User: The target is the DUF3800 domain-containing protein from Thermobifida fusca: MDSSPAGGRVAYGDESYLEAVSGGYYVLASVTFDPSVAEEARQAMRELRGNRRTDKLHWNEMDRKQREAAAFTVASLEGFHVVAVGAPVPLKRQERARAACLTRLVDELYGYEVRTLVLESRGRTLDKKDERVVRPFQAQHNDDRFTLRHEPGGNEPLLWAADIVAGAVRAKQDGESRYCDILHDNLYDVTVFVR

The starting design is a 79-residue minibinder: MKFDLSNPKIRALVDSLVEVLKVYHGIGDYEVAEEIINARIDRFEEEHGVEIDDSDILTAVYDAYLEDLDEEEILRRLQ

Here is the predicted structure of the unmutated complex.
């Protein structure tokens, strides 16, 4: 009997962006932890949240010390984190930027043997836009399919890790590289042109 | 202006964008496809003095492209 198939790796993603007349950007981050530490990573995310009554952990609500601790926690766990950055992004082009970032991210992740990307849900209508963007890629790799899924943010602590990575990269776009420096060995960012 | 696929000019734009996807996705150049698509939408807006919502046009283009991919797969299965 065939053993359980070795599934591809699973990435968890989140976005961060700035809408501005000048200097706007779009960040689509993903985290991929080694399967052997995935549950340890989830537990670490829950511990960073603590006994707060919030349903998830948010980078924007952290102070500097908490952000450093979060980045160190992610960096300490075996994995790799791929981030697509669109900069600059013109006003009113955020969905175009997301499509470009998602297209590039999926292609990169597939090359790293990832076969599932889980994104935080933006609601049914917006989630379908993501599905449309990815589906042509799926069709061209039909013999080793890539899967896109959406989850509510509170249900999957690895989405909180993606928020931490997105936050670190956003901080770098804003001139603060401290958190990306902490992630350095596990962080692979790529630049995407958005018109 | 309201995005409307029954408008022949908008239909022609969408058809041209689907052809870009066919060419560049077929050879794995997804970024080039997106750059060309975005540039053509911008040019159409400038030429006709209109504003097209990115969500509307991209949805129409990807839906049409995916229909073509599904049809090709069905035809391959019949061979």
């Amino acid at each position: 009997m065939d053993s359980s198939p070795a599934g591809g790796r699973v990435a968890y993603g989140d976005e961060s962006y700035l809408e501005a007349v000048s200097g706007g950007y779009y960040v689509l981050a993903s985290v991929t932890f080694d399967p052997s530490v995935a549950e340890e990573a989830r537990q670490a995310m829950r511990e960073l949240r603590g006994n707060r009554r919030t349903d998830k952990l948010h980078w924007n609500e952290m102070d500097r010390k908490q952000r450093e601790a979060a980045a160190f926690t992610v960096a300490s766990l075996e994995g790799f984190h791929v981030v697509a950055v669109g900069a600059p992004v013109p006003l009113k082009r955020q969905e175009r930027a997301r499509a470009a970032c998602l297209t590039r991210l999926v292609d990169e992740l597939y090359g790293y043997e990832v076969r599932t990307l889980v994104l935080e849900s933006r609601g049914r209508t917006l989630d379908k836009k993501d599905e449309r963007v990815v589906r042509p890629f799926q069709a061209q790799h039909n013999d080793d399919r890539f899967t896109l899924r959406h989850e509510p943010g509170g249900n999957e602590p690895l989405l909180w890790a993606a928020d931490i990575v997105a936050g670190a990269v956003r901080a770098k776009q804003d001139g603060e590289s401290r958190y990306c420096d902490i992630l350095h060995d596990n962080l692979y960012d790529v630049t995407v042109f958005v018109r | 202006m309201k995005f409307d696929l029954s408008n022949p000019k908008i239909r022609a734009l969408v058809d041209s964008l689907v052809e870009v996807l066919k060419v560049y996705h077929g050879i794995g150049d997804y970024e080039v496809a997106e750059e060309i698509i975005n540039a053509r939408i911008d040019r159409f807006e400038e030429e006709h003095g209109v504003e097209i919502d990115d969500s509307d046009i991209l949805t129409a283009v990807y839906d049409a492209y995916l229909e073509d991919l599904d049809e090709e797969e069905i035809l391959r299965r019949l061979q």

Where does it sit?

Advisor: It lies on a mostly helical surface, where the target's R93, R96, R104, R132 and R135 accompany uncharged residues such as A100, T103, P136 and F137. Binder helices 2 and 3 make most of the contacts. Residues numbered above 79 here always belong to the target, the others to the binder. All structures and outcomes are computed, with none measured experimentally.

User: Each variant is compared with the reference, the best design so far. What does L66→M in helix 3 do?

Advisor: It ranks lower. L66 rests against the target's R135 and P136. With methionine, the binder cannot be placed reliably, so the cause is uncertain.

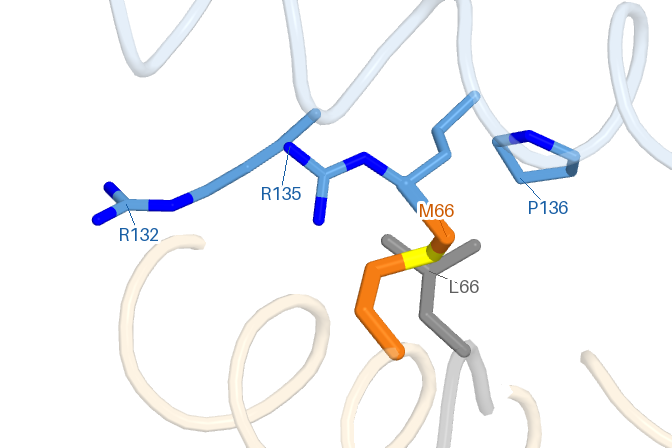
L66→M, with the old side chain gray, the new one orange, and target R132, R135 and P136 blue. In every panel, a dashed line is a polar contact in that particular model; only those that persist from model to model count as bonds in the text.

User: And L66→F together with E34→A in helix 2?

Advisor: The predicted effect is negative. Alanine cannot keep E34's hydrogen bond to target T103, but no dependable pose emerges, and either swap could be responsible.

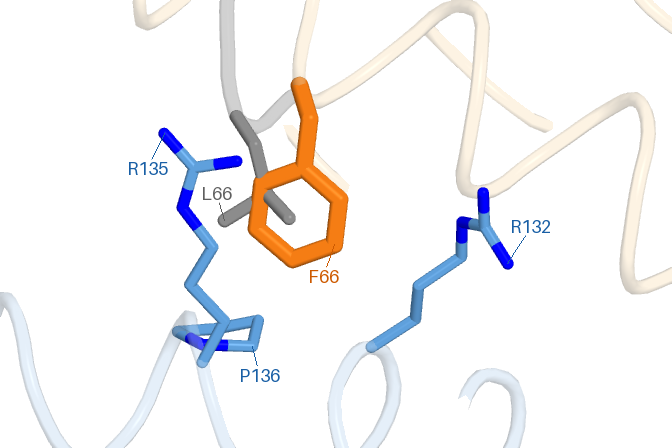
L66→F beside target R132, R135 and P136.

User: What about A39→Q in helix 2 with L58→I in helix 3?

Advisor: This is a predicted loss. A39 only grazes target R195 and L58 has no consistent partner, so their contacts don't explain why the pose becomes uncertain.

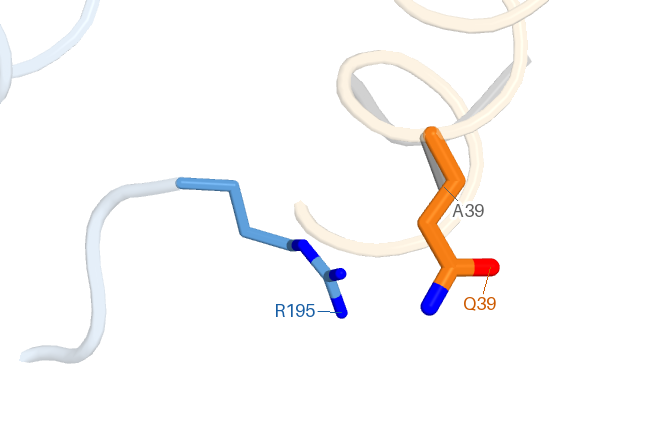
A39→Q near target R195.

User: How does E73→Q in helix 3 fare?

Advisor: It ranks about the same. Glutamate brushes target N142 and glutamine brushes A139, suggesting a peripheral position.

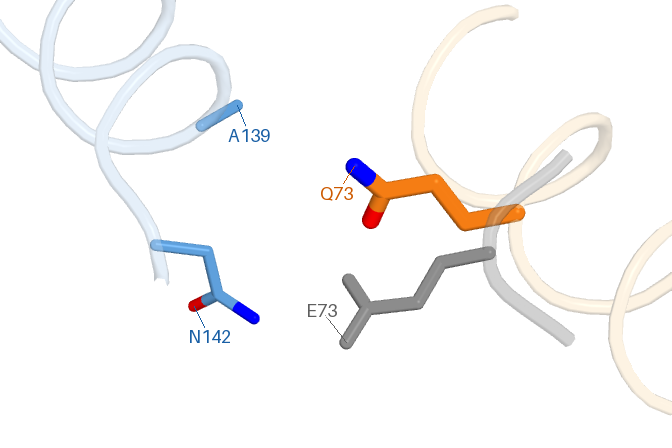
E73→Q with target A139 and N142.

User: What if E31→D shortens an acid in helix 2?

Advisor: Predicted affinity is essentially unchanged. Aspartate keeps the salt bridge to target R104, and losing glutamate's packing against that arginine appears to cost little.

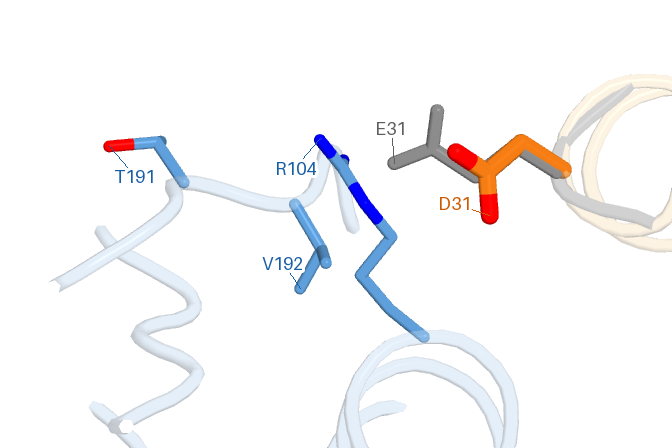
E31→D with target R104, T191 and V192.

User: And A39→G?

Advisor: The predicted effect is neutral. The faint touch on target R195 disappears, while binder L66 picks up R132. The starting design remains the reference.

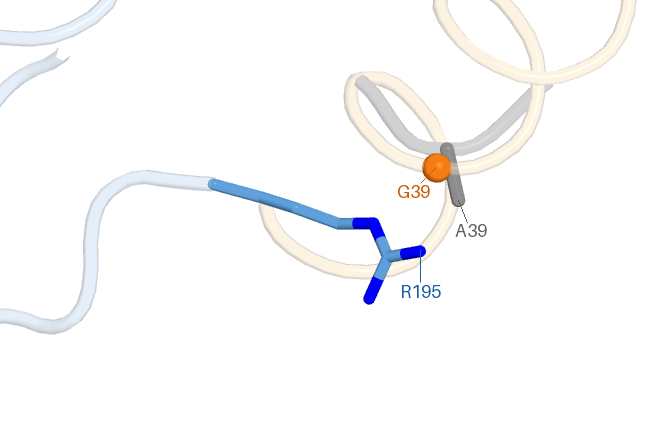
A39→G beside target R195.

User: What does D42→E in helix 2 do?

Advisor: It is predicted to impair binding. D42 forms salt bridges with target R93 and R96, whereas the variant has no reliable pose. Since the charge is preserved, the extra length may fit poorly among these neighbours.

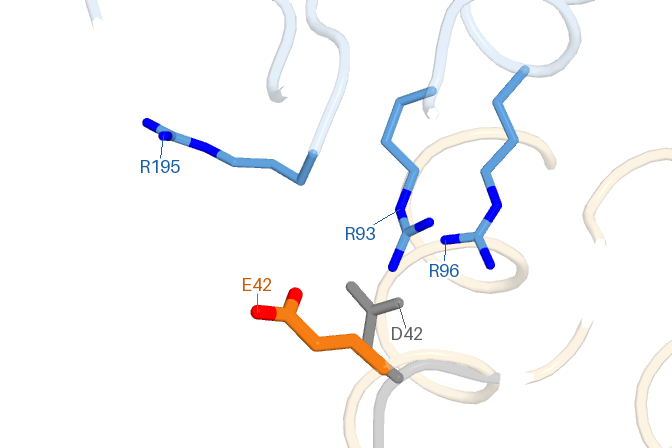
D42→E with target R93, R96 and R195.

User: Suppose D42→E comes with N38→Q, one turn away?

Advisor: The pair ranks about level with the reference. Q38 trades asparagine's hydrogen bond to target R96 for bonds to the backbone of F193 and R195, and E42 now pairs with R195. Q38 thus seems to compensate for the longer acid, though neither swap is kept.

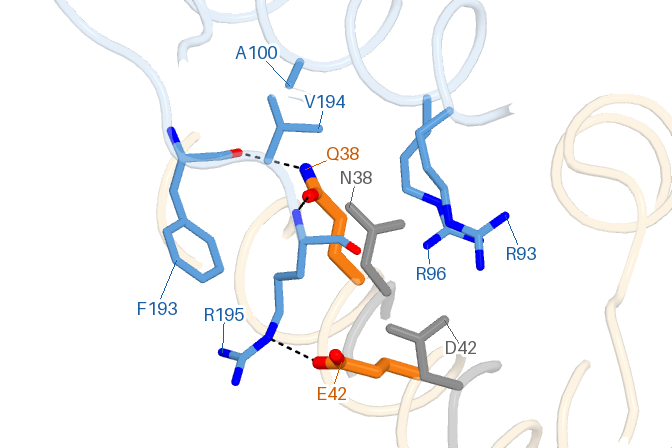
N38→Q and D42→E among target R93, R96, F193 and R195.

User: What about E31→L with D53→P, in the loop before helix 3?

Advisor: That brings a large predicted gain, and both swaps enter the reference. L31 gives up the salt bridge to target R104 but lies against A100, T103 and R104, whose carbon-rich parts can suit leucine. Binder E34 and S55 gain hydrogen bonds to A100 and E95 respectively, while Y30 loses its bond to Q140. P53, like the aspartate, has no lasting target contact, but may stiffen the loop. Neither swap can be credited alone.

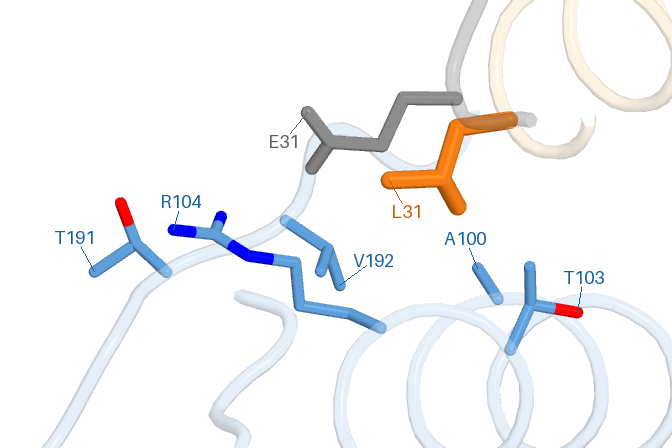
E31→L with target A100, T103 and R104.

User: How does E34→A do by itself on this reference?

Advisor: Predicted affinity is far lower. E34 nestles against target A99 and T103, hydrogen bonding to T103 and the A100 backbone. Alanine loses all of this, and binder L31 also loses its contact with A100, suggesting that E34 anchors this stretch.

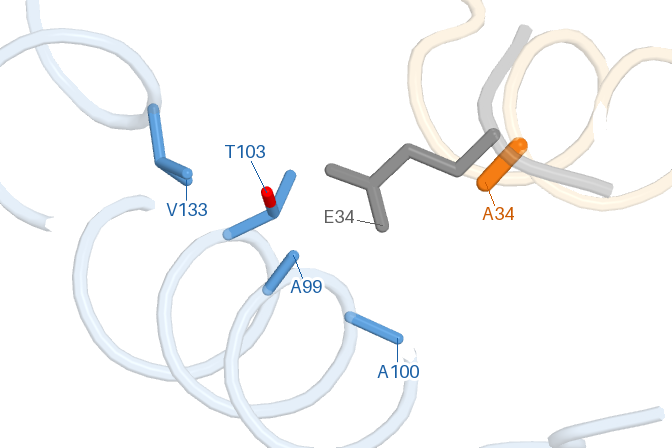
E34→A with target A99, A100, T103 and V133.

User: And A39→R?

Advisor: The variant ranks lower. In this reference A39 sits against target R195, which the new arginine hardly touches. Its bulk, or repulsion between like charges, may be the reason.

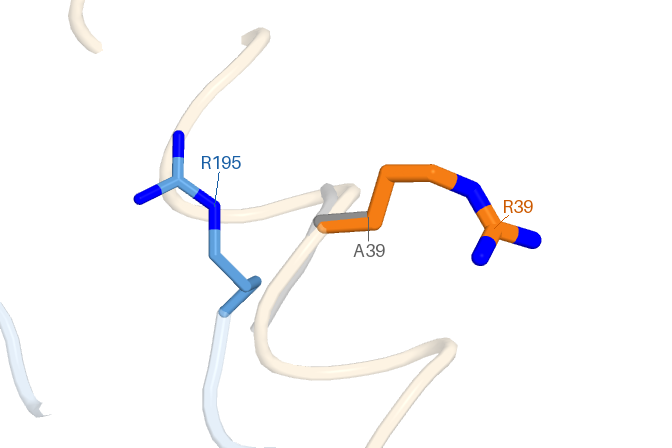
A39→R near target R195.

User: What happens with D54→R in helix 3?

Advisor: The predicted effect is strongly negative. D54 makes salt bridges with target R93 and R96, and the variant has no trustworthy placement. Putting a positive charge beside those arginines probably turns attraction into repulsion.

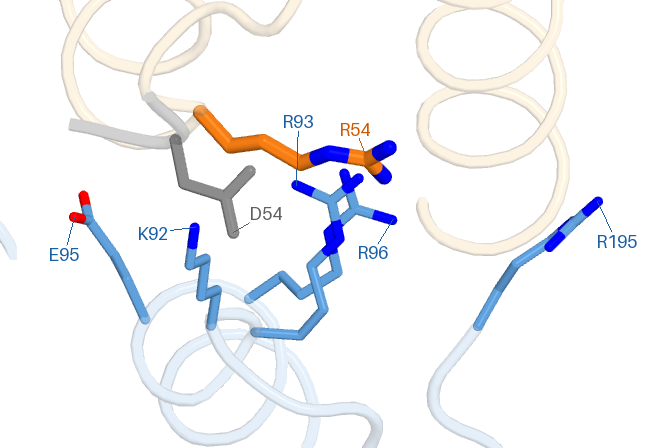
D54→R near target R93, E95 and R96, with the variant laid onto the earlier design's pose.

User: What about H25→F in helix 1?

Advisor: It is predicted to improve binding greatly and is carried forward. Both rings lie on target P136, and the more hydrophobic phenylalanine plausibly suits proline's nonpolar face better. The contacts alone don't explain the gain: the backbone hydrogen bond to Q140 goes, as does packing by binder D54 on E95 and L66 on P136.

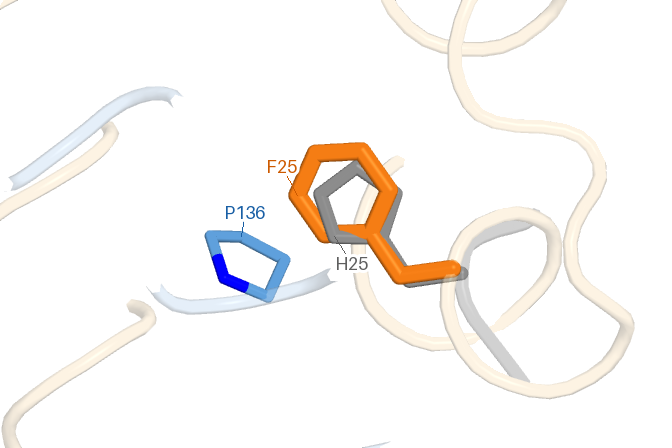
H25→F beside target P136.

User: And N38→R?

Advisor: Predicted affinity is lower. Arginine keeps the contact with target R96 and adds hydrogen bonds to the F193 and V194 backbone, but binder positions 38 and 39 stop packing against R195, and E34 leaves A99. Those losses may outweigh the new bonds.

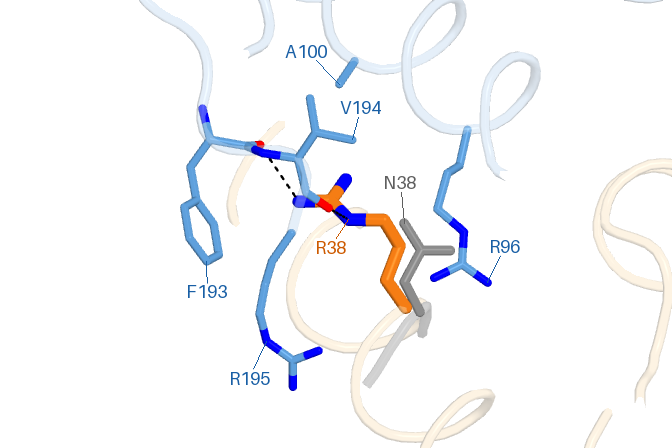
N38→R with target R96, F193, V194 and R195.

User: How does Y30→I in helix 2 fare with D54→F?

Advisor: It ranks far lower. Y30 spans target T103, P136, F137 and Q140, a reach isoleucine probably lacks, and phenylalanine cannot replace D54's salt bridges. No convincing pose emerges, and each swap's share is unknown.

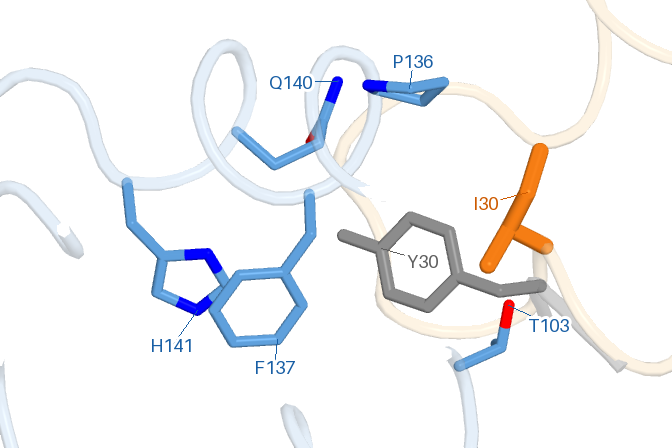
Y30→I near target T103, P136, F137 and Q140, with the variant laid onto the earlier design's pose.

User: What about Y30→P with E35→A, both in helix 2?

Advisor: The result is a large predicted loss. The binder adopts a different pose, where P30 touches target P136 and makes a backbone hydrogen bond to R132, but lacks tyrosine's other contacts. A35 loses glutamate's packing against F193. Proline may also distort the helix, though either swap could contribute.

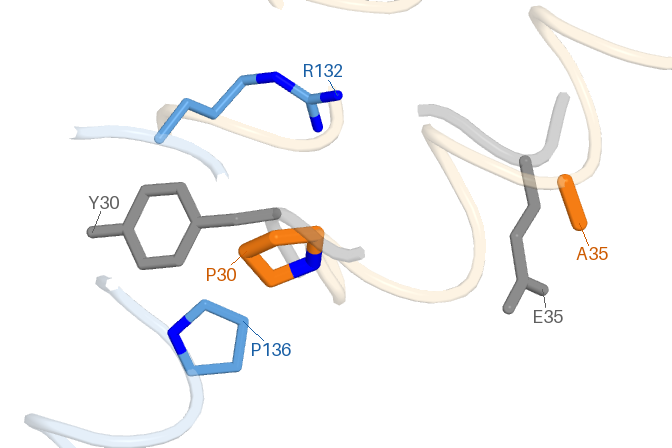
Y30→P and E35→A with target R132 and P136, the old binder laid onto the new pose.

User: And F25→L with D42→Q?

Advisor: Together they are predicted to impair binding severely. They remove the ring on target P136 and the charge that pairs with R93, R96 and R195. Either could matter, and the variant's placement is too uncertain to describe new contacts.

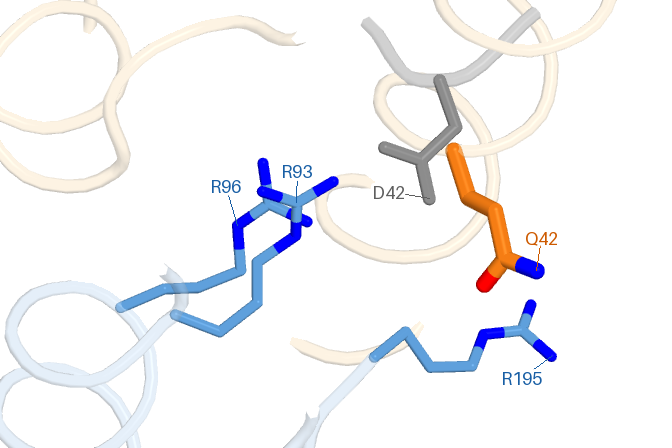
D42→Q with target R93, R96 and R195.

User: What do L58→M and L69→S in helix 3 do?

Advisor: The variant ranks much lower. M58 meets target K129 where leucine meets E95, and S69 loses light contacts with R135 and A139. The pose shifts, taking binder F25 off P136 and Y30 off T103 and F137, both toward R132. That displacement may explain the loss, but it cannot be assigned to one swap.

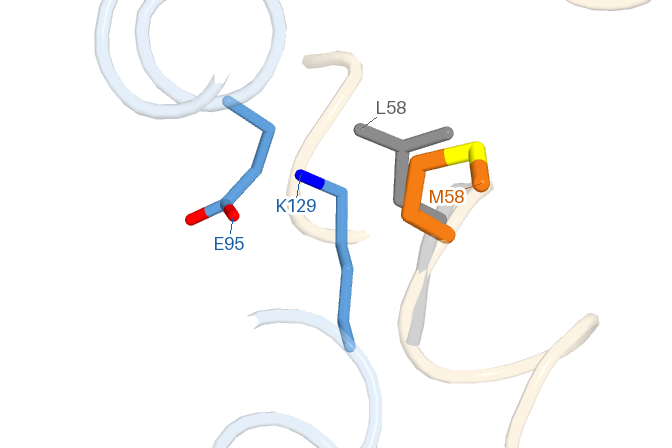
L58→M with target E95 and K129, the old binder laid onto the new pose.

User: Which design is best overall?

Advisor: The one carrying H25→F, E31→L and D53→P ranks far higher than the start and has a confidently predicted interface. Its sequence is: MKFDLSNPKIRALVDSLVEVLKVYFGIGDYLVAEEIINARIDRFEEEHGVEIPDSDILTAVYDAYLEDLDEEEILRRLQ

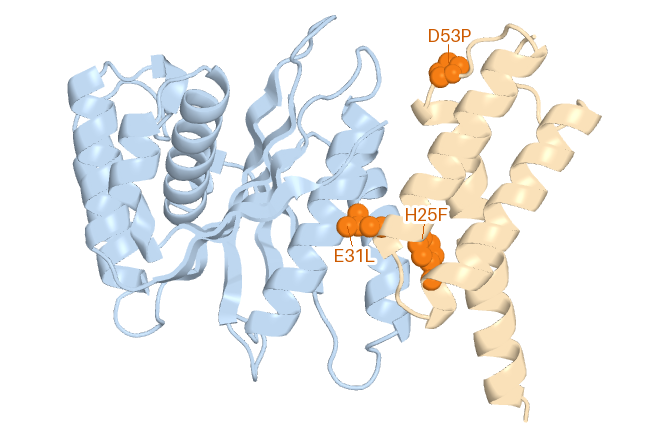
The final complex, with the target pale blue, the binder pale orange and side chains that differ from the start as orange spheres.

User: So what does this target want from a binder?

Advisor: The predictions favor hydrophobic packing alongside well-placed acids. The packing comes from phenylalanine at binder position 25 on target P136, tyrosine at 30 reaching from T103 to F137, and leucine at 31 against A100, T103 and R104. Support for Y30 comes only from paired swaps, and L31 shares its credit with P53.

Among the acids, they favor glutamate at 34 for hydrogen bonds to A100 and T103, and aspartates at 42 and 54 facing R93 and R96. Position 39 does best small, and leucine is preferred to methionine at 66.

They argue against positive charge at 38, 39 or 54 beside the target's arginines, trimming E34 to alanine, lengthening D42 on its own, and changes that pull F25 and Y30 from their patch.